Interviewer: The target is a 2Fe-2S iron-sulfur cluster-binding protein from Bacillaceae: MKKDASARKDSFPSAPIEKKKPQKRPMKSVRPDVKNQRIVLSQKGNKYYVQPEKGKVLLDAALKQSQDVDYKCRKGTCGKCAVTVESGKDWLMPPSEREQSRLKEQVNKGVRLACQAVTR

The starting minibinder is: SNKSFKEVVNETANAFAKELKEYLKELRAQGYTKKELEDVIDQQLEWLDDEIEEVVFDYLFLNGYIGVSKKTLKKLKKIVKKKIRKKLLKAL

Structure prediction before any mutation:
Amino acid sequence: MKKDASARKDSFPSAPIEKKKPQKRPMKSVRPDVKNQRIVLSQKGNKYYVQPEKGKVLLDAALKQSQDVDYKCRKGTCGKCAVTVESGKDWLMPPSEREQSRLKEQVNKGVRLACQAVTR
Amino acid sequence: SNKSFKEVVNETANAFAKELKEYLKELRAQGYTKKELEDVIDQQLEWLDDEIEEVVFDYLFLNGYIGVSKKTLKKLKKIVKKKIRKKLLKAL
């Protein structure tokens, strides 16, 4: 006589849910759709948030808006005002000849001279 | 209508907490303990530091606040993170 229902029923238990290492949770649902309404800059590990002001030099707009982007010469020669444009690059006129000469390949990585870049 | 800094902070915190509560439910279903989830909360808030700051800025921008200093933004971010943490711990 064979009583195998308990043993055979449980002989092939479902695999437990494997614990996954936690990952950064995506926050798409939280983000407002404003990325095309402001420029996000980074410089030396700091982020700066600039509302574009049509025709204004990016550095001047940033400083007016209390975003203390670092700079020195304001002439596009020293490179101290170099920033990476993290978001909102379409608000900026194309890189000037001065920017391309000073930054070379870094322009292709989204680097601009804040003292030379002009907002559309 | 322009919301106050306090209203922006609360709404931002609520939005992040809502999404993170869903993630904590997913992890709980995988067998995470309450103590492990407390660690996950702090890890998420550290990983999301820049994103929380950016969302706080964007909500302030949408409510007409221009030229908010970096010092003020960092202060509001810290308040938001504290409120998120409190809401998540209560949900455990």

How does it sit?

Designer: Its first two helices follow a target loop rich in lysine and arginine, meeting the charges with acidic side chains and Met27, Val30 and Pro32 with hydrophobic ones. The second and third helices reach the target strand carrying Tyr49. Every structure and effect here is computed, with no experimental confirmation.

Interviewer: Does changing the binder's threonine 33 to serine, phenylalanine 57 to tyrosine and lysine 82 to arginine strengthen its hold?

Designer: Yes, predicted binding strengthens greatly, and this becomes the working design. Tyr57, on helix 2, keeps its ring against the target's Arg38 and Tyr49 and adds a hydrogen bond to Gln51. That hydroxyl plausibly helps, since the other two positions make no steady contact, though the substitutions come together.

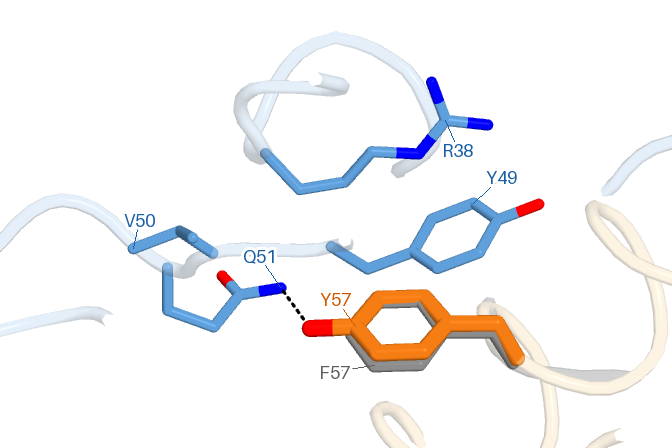
Phenylalanine 57 (gray) to tyrosine (orange), with the target's Arg38, Tyr49 and Gln51 in blue. The close-ups each come from a single predicted structure, whose polar contacts are dashed; only those that persist from model to model count as bonds in the text.

Interviewer: After phenylalanine 5 to lysine and tyrosine 57 back to phenylalanine, does the binder attach better?

Designer: No, it is predicted to attach far less well. Position 5 lies off the interface, while Phe57 loses the target's Gln51 and Arg38, retaining only Tyr49. This again points to the hydroxyl. Tyr57 stays.

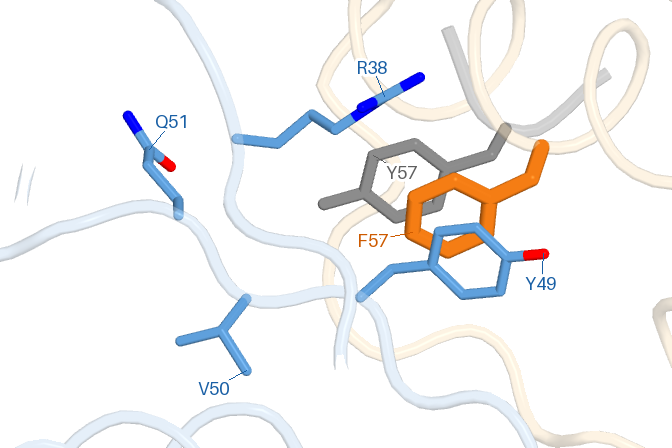
Tyrosine 57 to phenylalanine, beside the target's Arg38, Tyr49 and Gln51.

Interviewer: Will the target be bound less tightly after glutamate 19 to aspartate, glutamine 30 to lysine and glutamate 51 to aspartate?

Designer: Yes, less tightly in the prediction. Both aspartates keep their salt bridges, but Asp19 loses the hydrogen bond to the target's Ser29, and Asp51 no longer reaches Met27. Lys30 gives up a hydrogen bond to the target's Lys20 backbone. Reach may matter alongside charge.

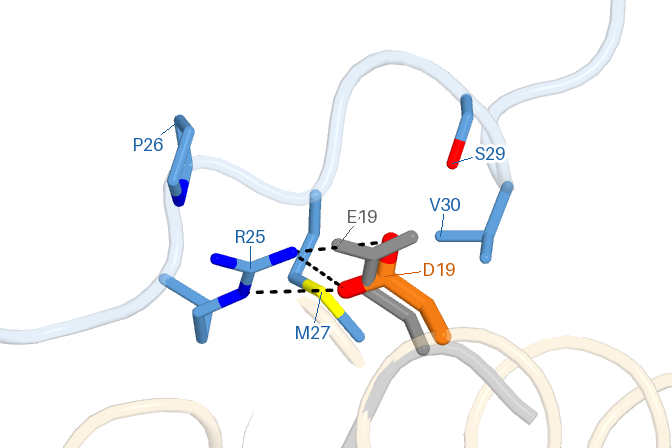
Glutamate 19 to aspartate, near the target's Arg25, Met27 and Ser29.

Interviewer: Does a design with glutamate 22 to lysine and leucine 48 to valine bind more tightly than the working design?

Designer: No, modelled binding is weaker. Val48 still meets the target's Lys24 and Met27, and position 22 only grazes Arg25 either way, so the contacts don't explain it. A smaller side chain or added positive charge might be responsible.

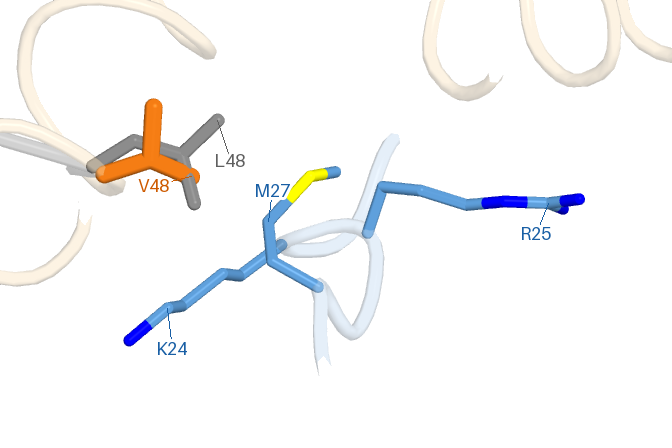
Leucine 48 to valine, by the target's Lys24 and Met27.

Interviewer: Do glutamate 19 to glutamine, tyrosine 32 to methionine and tyrosine 57 to methionine strengthen the hold?

Designer: No, predicted binding gets much weaker. Neutral Gln19 loses the salt bridge to the target's Arg25 and the bond to Ser29. Met32, in the loop after helix 1, keeps the target's Pro22 but loses Lys19 and the Lys20 backbone. Met57 retains only Tyr49. Hydrophobic contact seems a poor replacement for these polar links.

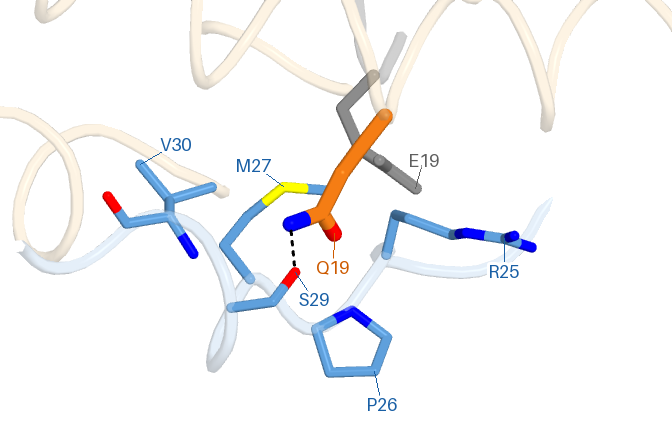
Glutamate 19 to glutamine, with the target's Arg25, Met27, Ser29 and Val30.

Interviewer: Does the binder attach better after glutamine 44 to glutamate and tyrosine 57 to isoleucine?

Designer: No, less well, by prediction. Gln44 hydrogen-bonds to the backbone of the target's Gln23 and Arg25; glutamate, which cannot donate such bonds, only brushes them. Ile57 loses the target's Arg38 and Gln51. Either loss could contribute.

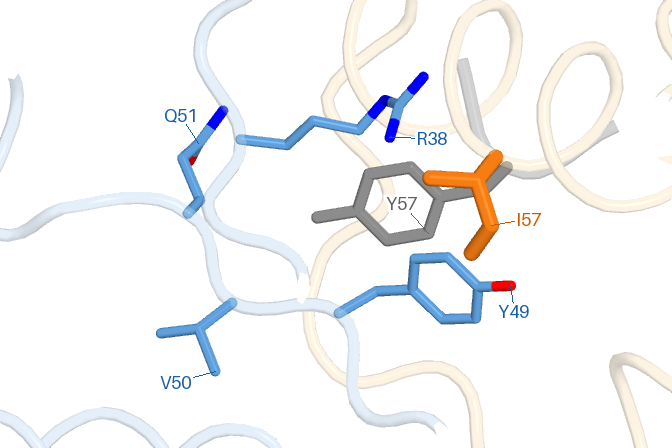
Tyrosine 57 to isoleucine, beside the target's Arg38, Tyr49 and Gln51.

Interviewer: Will the target be held less tightly after threonine 12 to valine and lysine 21 to arginine?

Designer: No, it is predicted to be held more tightly, and both join the working design. Neither helix 1 position touches the target steadily, before or after, so their contacts offer no explanation. An effect on the binder's own fold is possible.

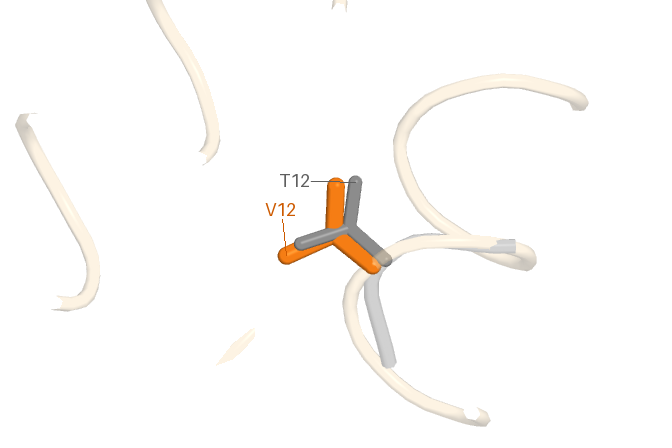
Threonine 12 to valine, with no target residue close enough to draw.

Interviewer: With glutamate 26 to tryptophan and glutamate 36 to tryptophan, does the design bind more tightly?

Designer: No, computed binding is weaker. The salt bridges to the target's Arg25 and Lys19 both disappear. Trp36 leans against that lysine, while Trp26 finds no steady partner. Bulk apparently cannot replace charge pairing here.

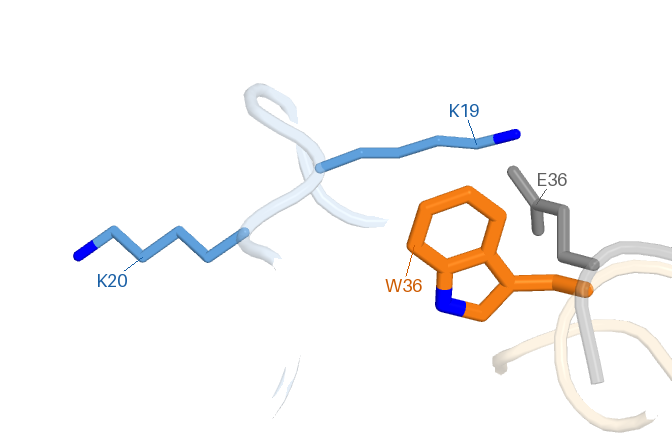
Glutamate 36 to tryptophan, near the target's Lys19 and Lys20.

Interviewer: Do glutamate 22 to glutamine and glutamate 53 to threonine strengthen binding?

Designer: No, it weakens in the prediction. In the working design, Glu53 rests against the target's Tyr49 and hydrogen-bonds to it. The shorter threonine keeps only the touch, and the neighbouring Glu54 loses its bridge to the target's Lys47. Gln22 still just skims the target's Arg25.

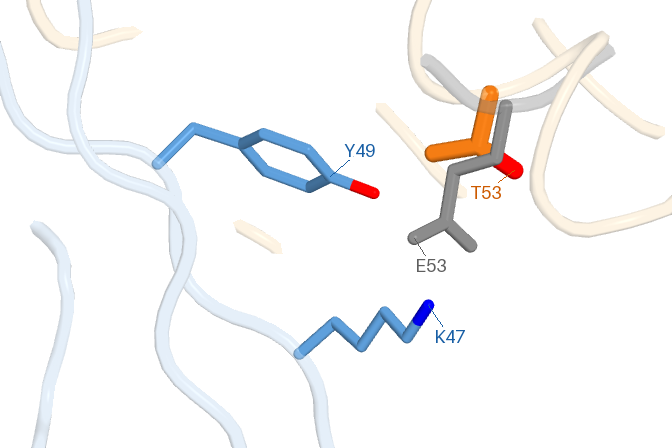
Glutamate 53 to threonine, with the target's Lys47 and Tyr49.

Interviewer: After glutamine 30 to glutamate, tyrosine 57 to histidine and leucine 73 to valine, is attachment better?

Designer: No, predicted attachment is far poorer. Glu30 loses the bond to the target's Lys20 backbone, and His57 keeps Tyr49 without Arg38 or Gln51. On helix 3, the shorter Val73 loses the target's Tyr49, as does the unchanged Glu53. Thinner coverage of that ring may contribute.

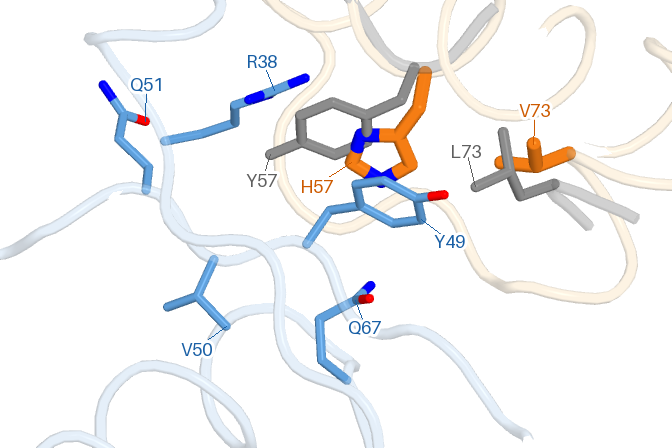
Tyrosine 57 to histidine and leucine 73 to valine, around the target's Arg38, Tyr49 and Gln51.

Interviewer: Will the target be bound less tightly after phenylalanine 5 to lysine and threonine 72 to glutamate?

Designer: No, about equally tightly in the model, and neither is kept. Both lie outside the interface. Since Lys5 appears tolerated here, its earlier pairing with Phe57 probably suffered from the missing hydroxyl.

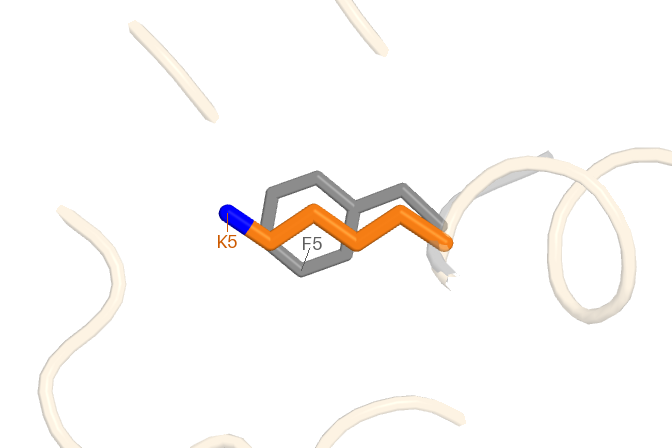
Phenylalanine 5 to lysine, with no target residue near enough to show.

Interviewer: Does a design with phenylalanine 16 to leucine and glutamate 54 to arginine bind more tightly?

Designer: No, predicted binding is much weaker. Leu16 preserves the contacts with the target's Met27 and Val30. Glu54, however, bridges the target's Arg38 and Lys47, and arginine removes both bridges while putting positive charge beside that lysine. The charge reversal is the likelier cause.

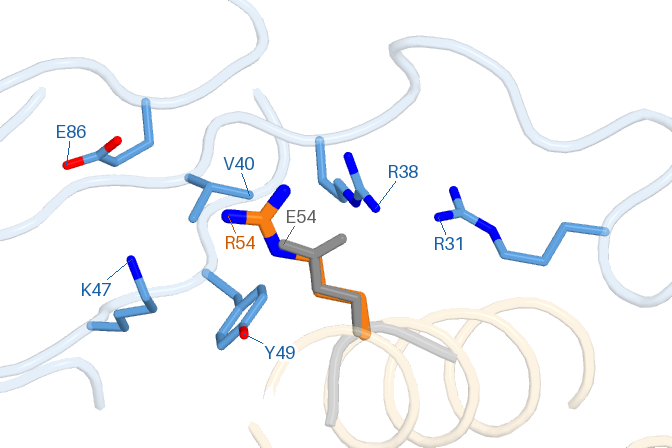
Glutamate 54 to arginine, among the target's Arg31, Arg38, Lys47 and Tyr49.

Interviewer: Do alanine 29 to proline, glutamate 54 to arginine and phenylalanine 61 to glutamine strengthen the hold?

Designer: No, it is predicted to be far weaker, and the binder's placement is too uncertain to read contacts. Proline could disrupt helix 1, arginine repeats the charge reversal, and glutamine removes a ring that lies against the target's Val34 and Gln51. Their effects cannot be separated.

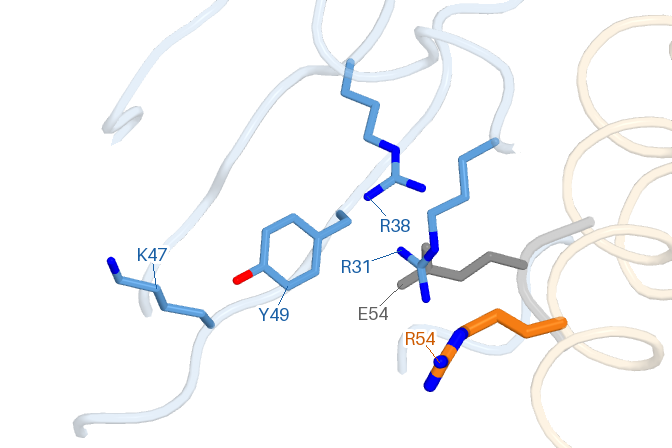
Glutamate 54 to arginine, shown with the target's Arg38, Lys47 and Tyr49.

Interviewer: Does the binder attach better after tyrosine 23 to glutamate, glutamate 54 to histidine and lysine 70 to leucine?

Designer: No, far less well in the model. Glu23 still touches the target's Arg25 but loses the bond to the Gln23 backbone. His54 contacts the target's Arg38 and Tyr49 without either salt bridge, and Leu70 leaves Asn46 and Tyr48. Position 54 seems to need an acid, beyond simply avoiding arginine.

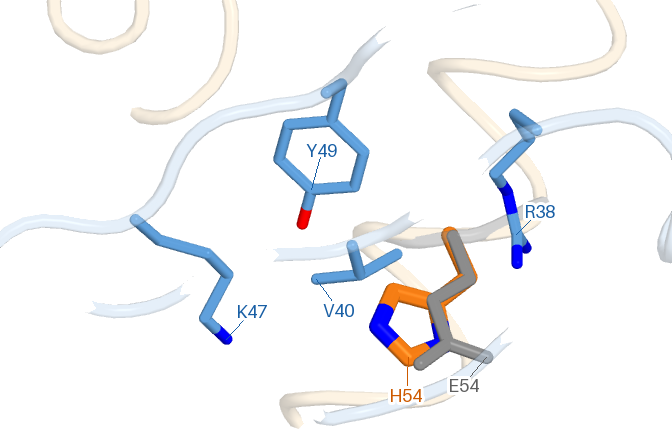
Glutamate 54 to histidine, by the target's Arg38, Lys47 and Tyr49.

Interviewer: Will the target be bound less tightly after glutamate 36 to glutamine, glutamine 44 to arginine and isoleucine 66 to alanine?

Designer: Yes, much less tightly by prediction, and the binder shifts position. Arg44 trades its backbone hydrogen bonds for a salt bridge to the target's Glu18. Gln36 loses the bridge to the target's Lys19, and Ala66 loses Gln65. One new charge pair apparently cannot offset the lost anchors.

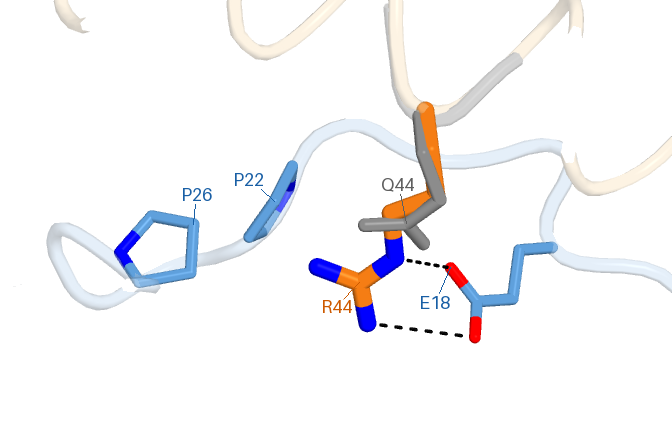
Glutamine 44 to arginine, with the old binder laid onto the new pose, near the target's Glu18, Pro22 and Pro26.

Interviewer: With leucine 20 to phenylalanine, glutamate 26 to glutamine and glycine 67 to arginine, is binding tighter?

Designer: No, it is predicted to be weaker. Phe20 keeps the target's Met27 but loses Arg25, whose salt bridges to binder positions 19 and 26 also vanish. Arg67, in a loop, trades a backbone bond with the target's Ser66 for one to Lys64, bringing like charges together. Both regions may suffer.

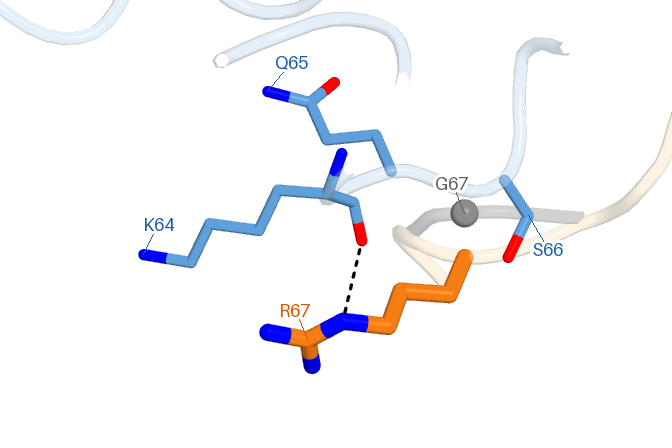
Glycine 67 to arginine, beside the target's Lys64, Gln65 and Ser66.

Interviewer: Do tyrosine 59 to histidine and leucine 73 to phenylalanine strengthen the hold?

Designer: No, computed binding weakens. His59 still meets the target's Pro32, and Phe73 its Tyr49, so these contacts don't explain the decline. Elsewhere, the binder's Glu51 loses its bridge to Arg31 and its Lys70 leaves Tyr48, suggesting an indirect change in fit.

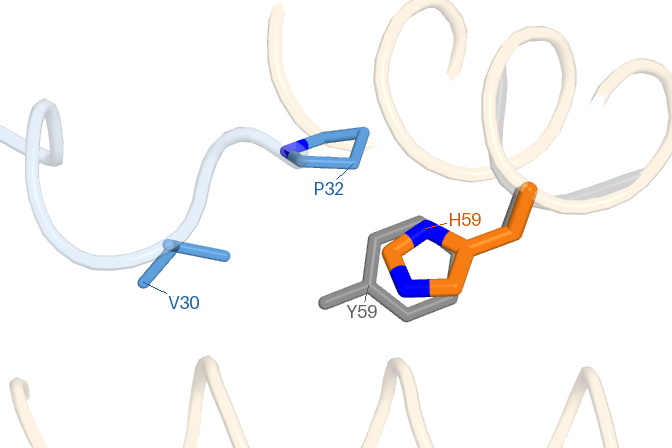
Tyrosine 59 to histidine, near the target's Val30 and Pro32.

Interviewer: Which design is best overall?

Designer: The one carrying Val12, Arg21, Ser33, Tyr57 and Arg82, with a confidently modelled interface and far stronger predicted binding than the start: SNKSFKEVVNEVANAFAKELREYLKELRAQGYSKKELEDVIDQQLEWLDDEIEEVVYDYLFLNGYIGVSKKTLKKLKKIVKRKIRKKLLKAL

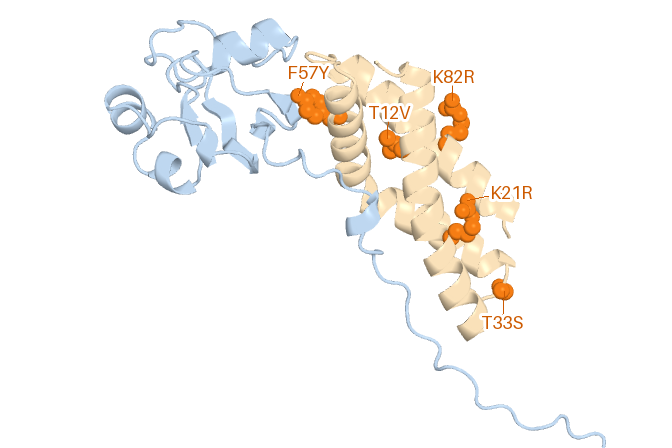
The final complex, target pale blue and binder pale orange, with side chains that differ from the start as orange spheres.

Interviewer: What does this target want from a binder?

Designer: Allowing for substitutions coming in groups, the predictions favor acids facing its positive charges: the binder's Glu19 and Glu26 at Arg25, Glu36 at Lys19, Glu51 at Arg31, and Glu54 between Arg38 and Lys47. They favor tyrosine at 57, combining ring contact with a hydrogen bond to the target's Gln51, with Glu53 and Leu73 also covering the target's Tyr49.

The binder's Tyr23, Gln30, Tyr32 and Gln44 supply hydrogen bonds to the loop's backbone, while its Phe16, Leu20, Leu48, Tyr59 and Phe61 give hydrophobic cover from the target's Met27 to Val34. The predictions argue against neutralizing or reversing the interface acids, shortening side chains that must reach a partner, and trading hydrogen bonds or salt bridges for bulk.